Student: What is the target, and where does the binder sit?

Tutor: It is a HEPN domain-containing protein from Weeksellaceae. The binder, an antibody Fv, sits across several helices and their adjoining loops. The structures and all effects on binding are model predictions, with no experiment behind them.

Student: Here is the target sequence: MAINNYEDKSDKTHASAVLLNKNNHYNSSIHCYYYSCFQLLKHFLIEVCNYTEQELNDKTKDKDSHNTIITLAKKYFIENGINSTTLFSCLMLVKKHRITADYKQKFVQKSEVEDVEKKTLYFINDIKKRL

And the starting antibody: VH: QVQLVQSGAEVKKPGSSVKVSCKASGGSFSDNVVSWVRQAPGQGLEWMGGIRVRYGRTNYAQKFQGRVTITADESSAYMELSSLRSEDTAVYYCATGDRSIGLLYLAYWGQGTLVTVSS VL: DIQMTQSPSTLSASVGDRVTITCRASQNISDQLAWYQQKPGKAPNLLIYKADNLLTGVPSRFSGSGSGTEFTLTISSLQPDDLATYYCQQLGIRSTFGQGTKVEVK

In silico complex, binder last:
């Protein structure tokens, strides 16, 4: 069935993050926690915010695709008068740790992974309620 | 490609309820939003609400909050309007989106169902 | 809920005329706007989605423009088949239609 598959991808990426965390692979775990949020956000844009995948591809072709997707999602909340400050603060914190995990020599610590896990669950649960 | 077939016309007394059905064929019903729009004689279009079929999530116009209930099953959507008044006399339409343009844009429309509320 | 105001309510025009219909939103709706055509006794037909995208199969004389709070539907050269009532719709969580614009032959 040719439906939007980003929710299924997000669920599987999240399960991978949990498994990596349990095996003390903290950098990879944070990477997967972040991408589970990002995949779910693309799903949200298509299913709730009235975008097509082609539109999202076109809008991100020559730009920082992560910030573009996040900005489009924030726009929905603003346009509908829904406070999203805490929700997107959680996502941005998770993204910051993913940047460290992916692109800095510093290893992320267990306490950072635990914080990321908590904020990821908050983000995912809030977005899923809105589907 | 998508076809929406609605239930037949109804005559109702004030204070009663009406339930209009909308059967979908062609395309993926579970992947869609079904919206309900009414039009009183000689009047404009009025959005009543909609349901995201896959998730069962509903949104209703403020005017109908508390009187309208929209539901769906495997192939059909239903709109029930309670506490009917004469000003509820209208043609009631169901409509769906198209994933290629966006699910909230009303790309496919049913034929309409006339509901007459008379004393 | 967001109010959508169309103008004019009725428009008389001759075949071949350029016709312009305006829709104003009570708050910024970005580009989340659709235009519909309805002929007597028929269900509406979607013409334009996301403010300026013409649905496949709709004649190219139809065009949409605008963003934010002001939107326009234009028919570049009115044809007899275009005599109808036109509606705009904003696509927020709780959607609303404009009151309609009836286009008549002069």
């Amino acid at each position: 069935m040719a439906i939007n598959n980003y929710e299924d991808k997000s669920d599987k990426t999240h399960a991978s993050a949990v498994l990596l965390n349990k095996n003390n692979h903290y950098n990879s775990s944070i990477h997967c926690y972040y991408y589970s949020c990002f995949q779910l956000l693309k799903h949200f844009l298509i299913e709730v915010c009235n975008y097509t995948e082609q539109e999202l591809n076109d809008k991100t072709k020559d730009k920082d695709s992560h910030n573009t997707i996040i900005t489009l999602a924030k726009k929905y909340f603003i346009e509908n008068g829904i406070n999203s400050t805490t929700l997107f603060s959680c996502l941005m914190l998770v993204k910051k740790h993913r940047i460290t995990a992916d692109y800095k020599q510093k290893f992320v610590q267990k306490s950072e992974v635990e914080d990321v896990e908590k904020k990821t669950l908050y983000f995912i649960n809030d977005i899923k309620k809105r589907l | 490609q998508v076809q929406l077939v609605q239930s037949g016309a109804e005559v109702k007394k004030p204070g009663s309820s009406v339930k209009v059905s909308c059967k979908a064929s062609g395309g993926s019903f579970s992947d869609n939003v079904v919206s309900w729009v009414r039009q009183a004689p000689g009047q404009g279009l009025e959005w009543m609400g909609g349901i995201r079929v896959r998730y069962g999530r509903t949104n209703y116009a403020q005017k109908f909050q508390g009187r309208v209930t929209i539901t769906a099953d495997e192939s059909s959507a239903y709109m029930e309007l309670s506490s009917l008044r004469s000003e509820d006399t209208a043609v009631y339409y169901c409509a769906t989106g198209d994933r290629s343009i966006g699910l909230l844009y009303l790309a496919y429309w049913g034929q309409g169902t006339l509901v007459t509320v008379s004393s | 809920d967001i109010q959508m105001t169309q103008s004019p309510s009725t428009l008389s025009a001759s075949v071949g005329d350029r016709v312009t219909i305006t829709c104003r939103a009570s708050q910024n709706i970005s580009d989340q706007l659709a235009w519909y055509q309805q002929k007597p006794g028929k269900a509406p037909n979607l013409l334009i989605y996301k403010a300026d995208n013409l649905l496949t199969g709709v004649p190219s004389r139809f065009s949409g423009s605008g963003s934010g709070t002001e939107f326009t539907l234009t028919i570049s050269s009115l044809q007899p088949d275009d005599l109808a009532t036109y509606y705009c719709q904003q696509l927020g969580i709780r959607s609303t239609f404009g009151q309609g614009t009836k286009v008549e032959v002069k």

What holds them together?

Tutor: Numbering runs sequentially along each chain, and residues without a heavy or light label are the target's. Heavy R52 and heavy R99 form salt bridges with E47, while heavy Y55 hydrogen-bonds to E7 and H43. Heavy L103, L104 and Y105 gather around N50, as do light Q32 and K50. Light K50 also pairs with E55, and light S30 hydrogen-bonds to K75. Each round edits the best design so far, called the parent.

Student: Does heavy R52I/L104M outperform the parent at binding?

Tutor: No, it is predicted to underperform. Isoleucine cannot keep heavy R52's salt bridge to E47, and methionine replaces a leucine nestled against N50. The variant has no reliable placement on the target, so either edit could be responsible.

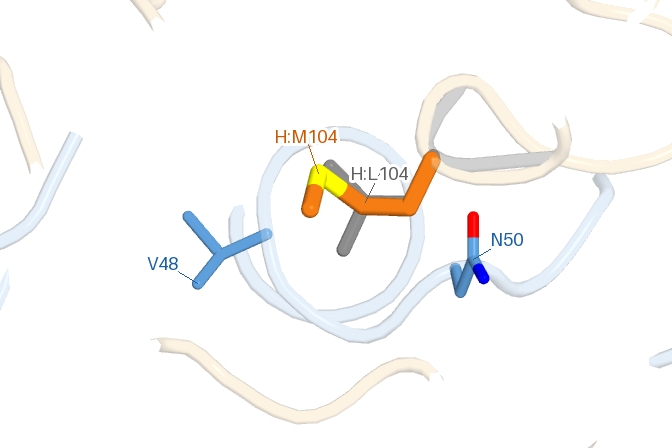
Heavy L104M near V48 and N50, overlaid on the parent's pose, with the old side chain gray, the new one orange and target residues blue. Here and below, any dashes link polar atoms that lie close in one sampled model; the text follows the consensus of the predictions, so the two can differ.

Student: Is binding preserved with heavy R99N/G102L?

Tutor: No, the model has it reduced, with no dependable pose. In CDR-H3, asparagine gives up the salt bridge to E47, while leucine adds bulk where glycine only grazes N50 and T52. Lost charge or crowding might explain it.

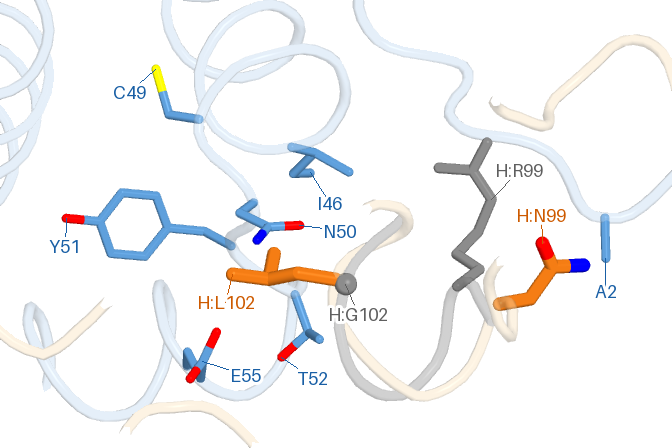
Heavy R99N/G102L overlaid on the parent's pose, near I46, N50 and T52.

Student: Rate heavy L103P as positive, negative or null for affinity.

Tutor: Null, most likely, by prediction. Proline rests against N50 but loses leucine's backbone hydrogen bond to it. Heavy Y55 loses its bonds to E7 and H43, while heavy R52 gains one to E47's backbone and heavy R54 one to N5. These shifts may cancel, and the parent stays.

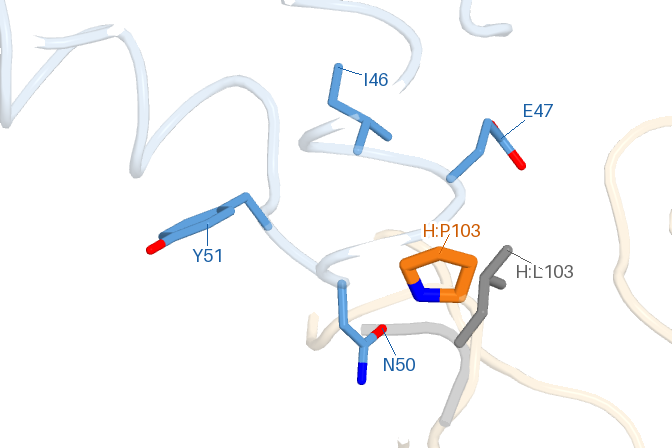
Heavy L103P with I46, E47, N50 and Y51.

Student: Does heavy R99Y/I101A leave binding unchanged?

Tutor: No, predicted binding goes down. Tyrosine removes a positive charge facing E47, and alanine shortens an isoleucine that just brushes T52. The pose is too uncertain to separate their effects.

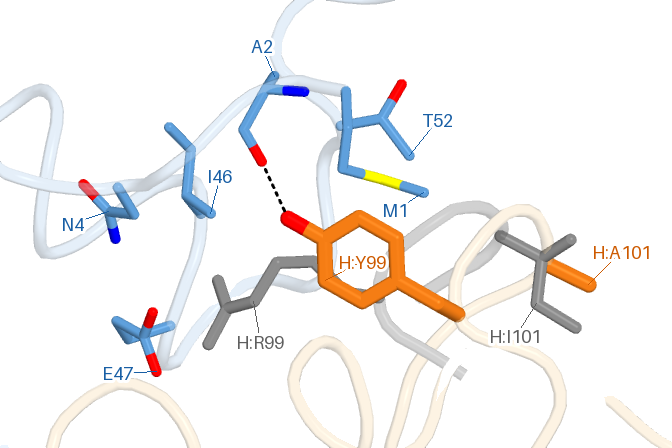
Heavy R99Y/I101A with A2, N4, I46, E47 and T52.

Student: Is the interaction likely to be reinforced by heavy S100N/light G92D?

Tutor: No, the model suggests it is undermined, and finds no convincing pose. The original residues only skim T52 and N80, respectively. Such faint contacts explain little, though both loops may need small residues here.

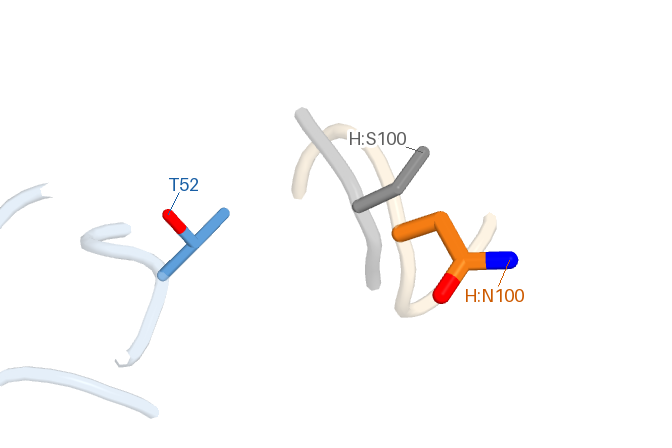
Heavy S100N beside T52.

Student: What happens to binding with heavy R99Y alone?

Tutor: It is predicted to go up sharply. Tyrosine trades the salt bridge for a hydrogen bond to E47 and lies against A2, I3, N4, I46 and E47. Heavy L103 now touches E47 too, although heavy R57 leaves R130 and light I93 loses its backbone bond to N80. The ring probably covers this patch better than arginine while keeping a polar partner for E47. This also implicates heavy I101A in the earlier paired loss. Heavy R99Y becomes the parent.

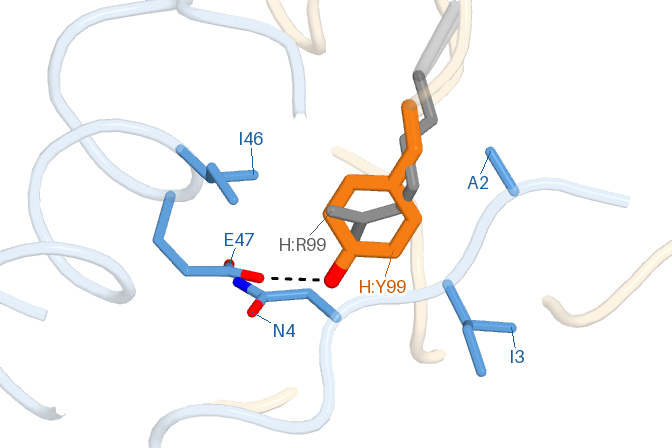
Heavy R99Y with A2, I3, N4, I46 and E47.

Student: Does heavy Y99T/L103I outperform this parent?

Tutor: No, it falls far short in the prediction, without a trustworthy pose. Threonine is probably too short to span tyrosine's patch, and isoleucine branches close to a backbone that bonds to N50. Both could contribute.

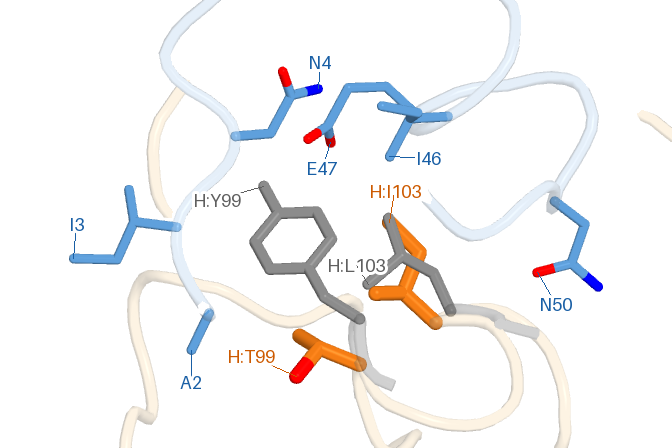
Heavy Y99T/L103I with A2, I3, N4, I46, E47 and N50.

Student: Is binding preserved with heavy L103P on the present parent?

Tutor: No, modelled binding is greatly reduced. Proline again touches N50 without the backbone bond, but now it also forfeits leucine's packing on E47. New salt bridges from heavy R54 to E7 and D8 do not compensate. Leucine seems to matter more once heavy Y99 is present, so an edit's cost can depend on its neighbours.

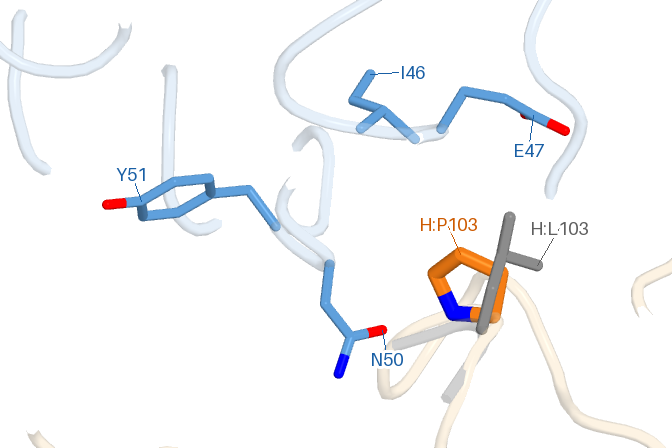
Heavy L103P with I46, E47, N50 and Y51.

Student: How would you rate light I29V/I93L for affinity?

Tutor: Positive, according to the model, and both edits carry forward. Light position 29 has no lasting target contact either way, and light L93 lies against Y76 and N80 as isoleucine does. Light Q32 gains a hydrogen bond to C49's backbone, perhaps because the loops settle differently. Neither edit can take sole credit.

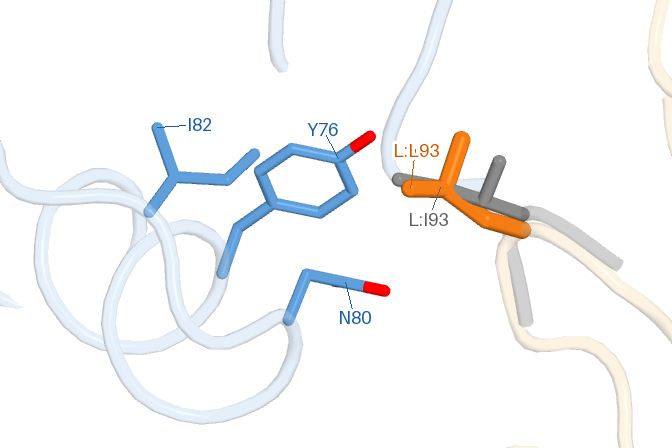
Light I93L with Y76, N80 and I82.

Student: Does heavy Y99W/L103H leave binding unchanged?

Tutor: No, computed binding drops steeply, and no firm pose emerges. Tryptophan is bulkier and lacks tyrosine's hydroxyl, a plausible partner for E47. Histidine puts a polar ring where leucine rests on E47. Either might spoil the fit.

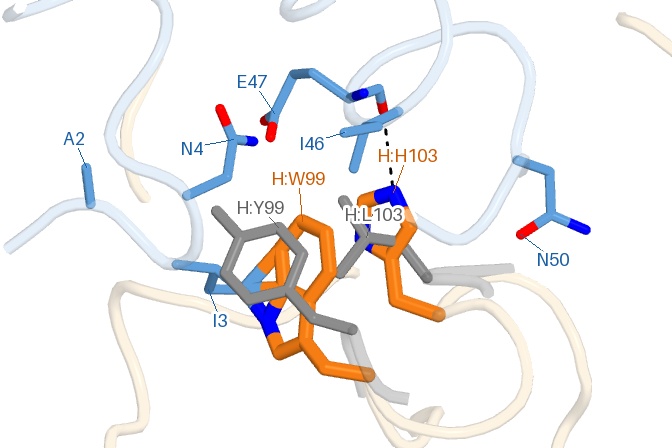
Heavy Y99W/L103H with A2, I3, N4, I46, E47 and N50.

Student: Is heavy R52I/L103P likely to reinforce the interaction?

Tutor: No, it is expected to undermine it badly. The variant cannot be placed with confidence. It removes both the arginine paired with E47 and the leucine packed against it. Proline alone is already costly alongside heavy Y99, so isoleucine's share is unclear.

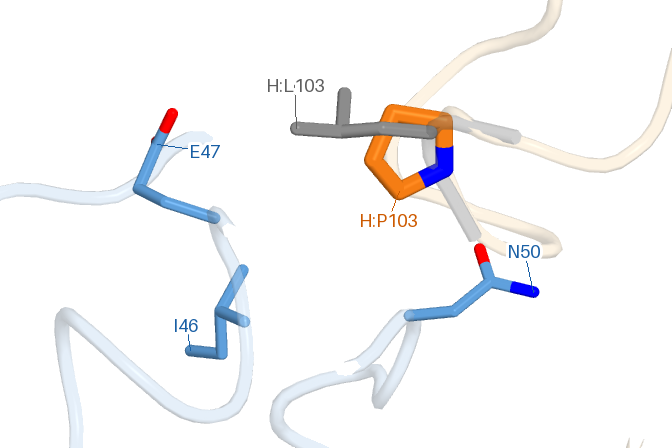
Heavy L103P overlaid on the parent's pose, near I46, E47 and N50.

Student: What happens to binding with heavy Y99S/light S30H?

Tutor: It likely goes far down, the model says, leaving the pose unresolved. Serine cannot supply tyrosine's broad packing, and histidine replaces a small hydrogen-bond partner for K75. Losing the ring is a plausible cause, but it is not isolated here.

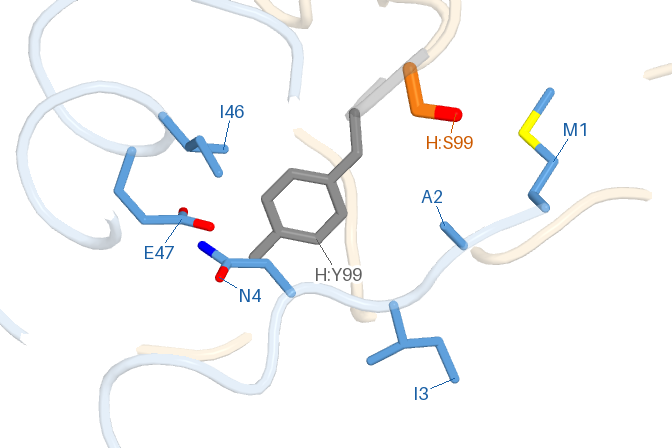
Heavy Y99S with A2, I3, N4, I46 and E47.

Student: Does heavy Y105S/light S30D outperform the parent?

Tutor: Yes, it is predicted to, and becomes the new parent. Light D30 turns the hydrogen bond with K75 into a salt bridge, though it sits near the like-charged E79. Heavy S105 only grazes N50, where tyrosine lies against it. The charge pair may outweigh those apparent costs, but the serine could also help.

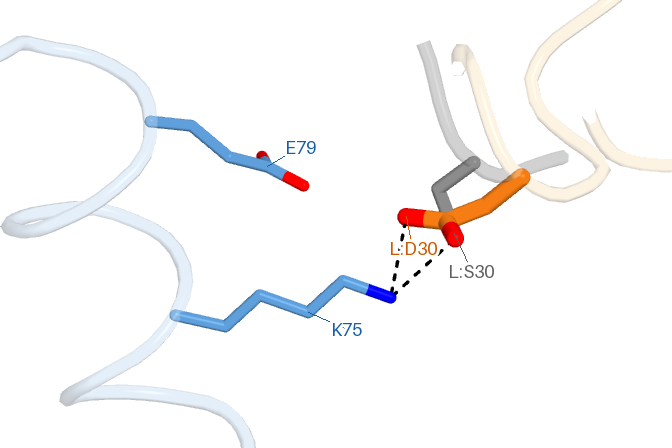
Light S30D with K75 and E79.

Student: Is binding preserved with heavy L103P/light D52S?

Tutor: No, predicted binding is much reduced, with no credible pose. Light D52 has no persistent target contact, whereas heavy L103 engages E47 and N50. Given its earlier cost, proline is the likelier cause.

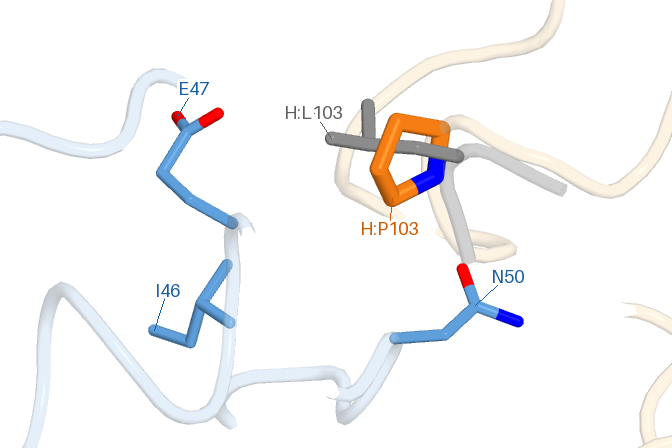
Heavy L103P with I46, E47 and N50.

Student: Rate heavy F29L/light D52S for affinity.

Tutor: Positive, most likely, in the model, and both edits are kept. These positions, in CDR-H1 and CDR-L2, make no steady target contact before or after, so contacts do not explain the gain. Altered loop packing or less negative charge facing an acidic site are only guesses.

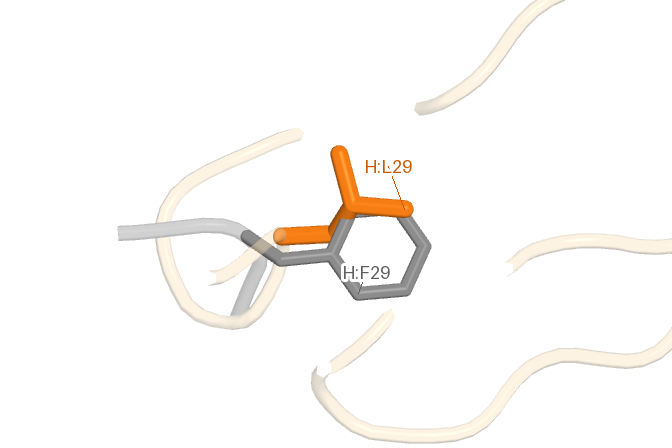
Heavy F29L, with no target residue close enough to draw.

Student: Does heavy L104S/light K50W leave binding unchanged?

Tutor: No, it is predicted to fall a long way, and the pose becomes unreliable. Serine strips away leucine's bulk against N50. Tryptophan cannot reproduce lysine's salt bridge to E55, and may also lose its bond to N50's backbone. Either loss could matter, and the parent stays.

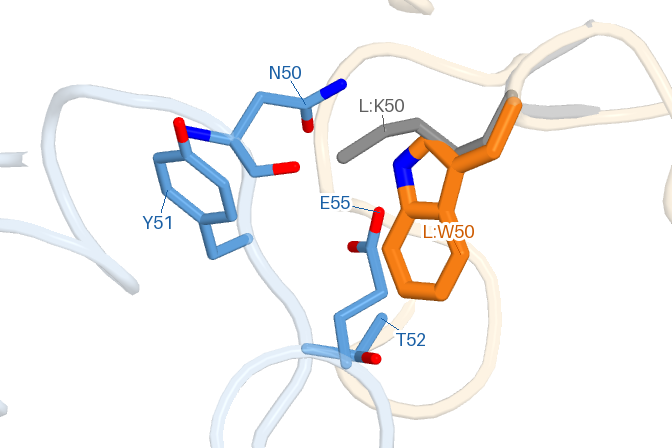
Light K50W overlaid on the parent's pose, near N50, Y51, T52 and E55.

Student: Which design is best overall?

Tutor: The one carrying heavy F29L/R99Y/Y105S and light I29V/S30D/D52S/I93L. It has a confidently modelled interface and is predicted to bind far better than the start.

Its sequence is: VH: QVQLVQSGAEVKKPGSSVKVSCKASGGSLSDNVVSWVRQAPGQGLEWMGGIRVRYGRTNYAQKFQGRVTITADESSAYMELSSLRSEDTAVYYCATGDYSIGLLSLAYWGQGTLVTVSS VL: DIQMTQSPSTLSASVGDRVTITCRASQNVDDQLAWYQQKPGKAPNLLIYKASNLLTGVPSRFSGSGSGTEFTLTISSLQPDDLATYYCQQLGLRSTFGQGTKVEVK

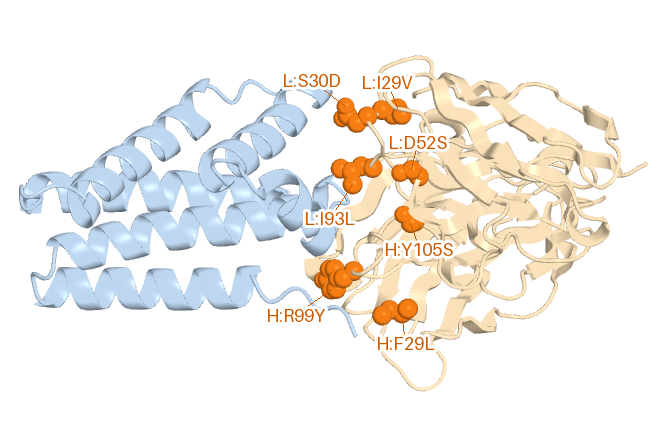
The final complex, with the target pale blue, the binder pale orange and side chains that differ from the start as orange spheres.

Student: So what does this target want from a binder?

Tutor: The predictions favor close coverage of E47 and N50. The clearest preference is tyrosine at heavy 99, packing across A2, I3, N4 and I46 while hydrogen-bonding to E47. They also favor retaining arginine at heavy 52 for E47's charge, and leucines at heavy 103 and 104, whose backbones bond to N50. Light Q32 adds hydrogen bonds to C49 and N50, and heavy Y55 to E7 and H43, though neither is varied.

Around that core, they favor complementary charges: lysine at light 50 for E55 and aspartate at light 30 for K75. Heavy 105 can be small.

They disfavor proline at heavy 103 once heavy Y99 is present. Small polar residues or tryptophan at heavy 99, shrinking heavy I101, and removing heavy R52 or light K50 also look risky, though that evidence comes from paired edits.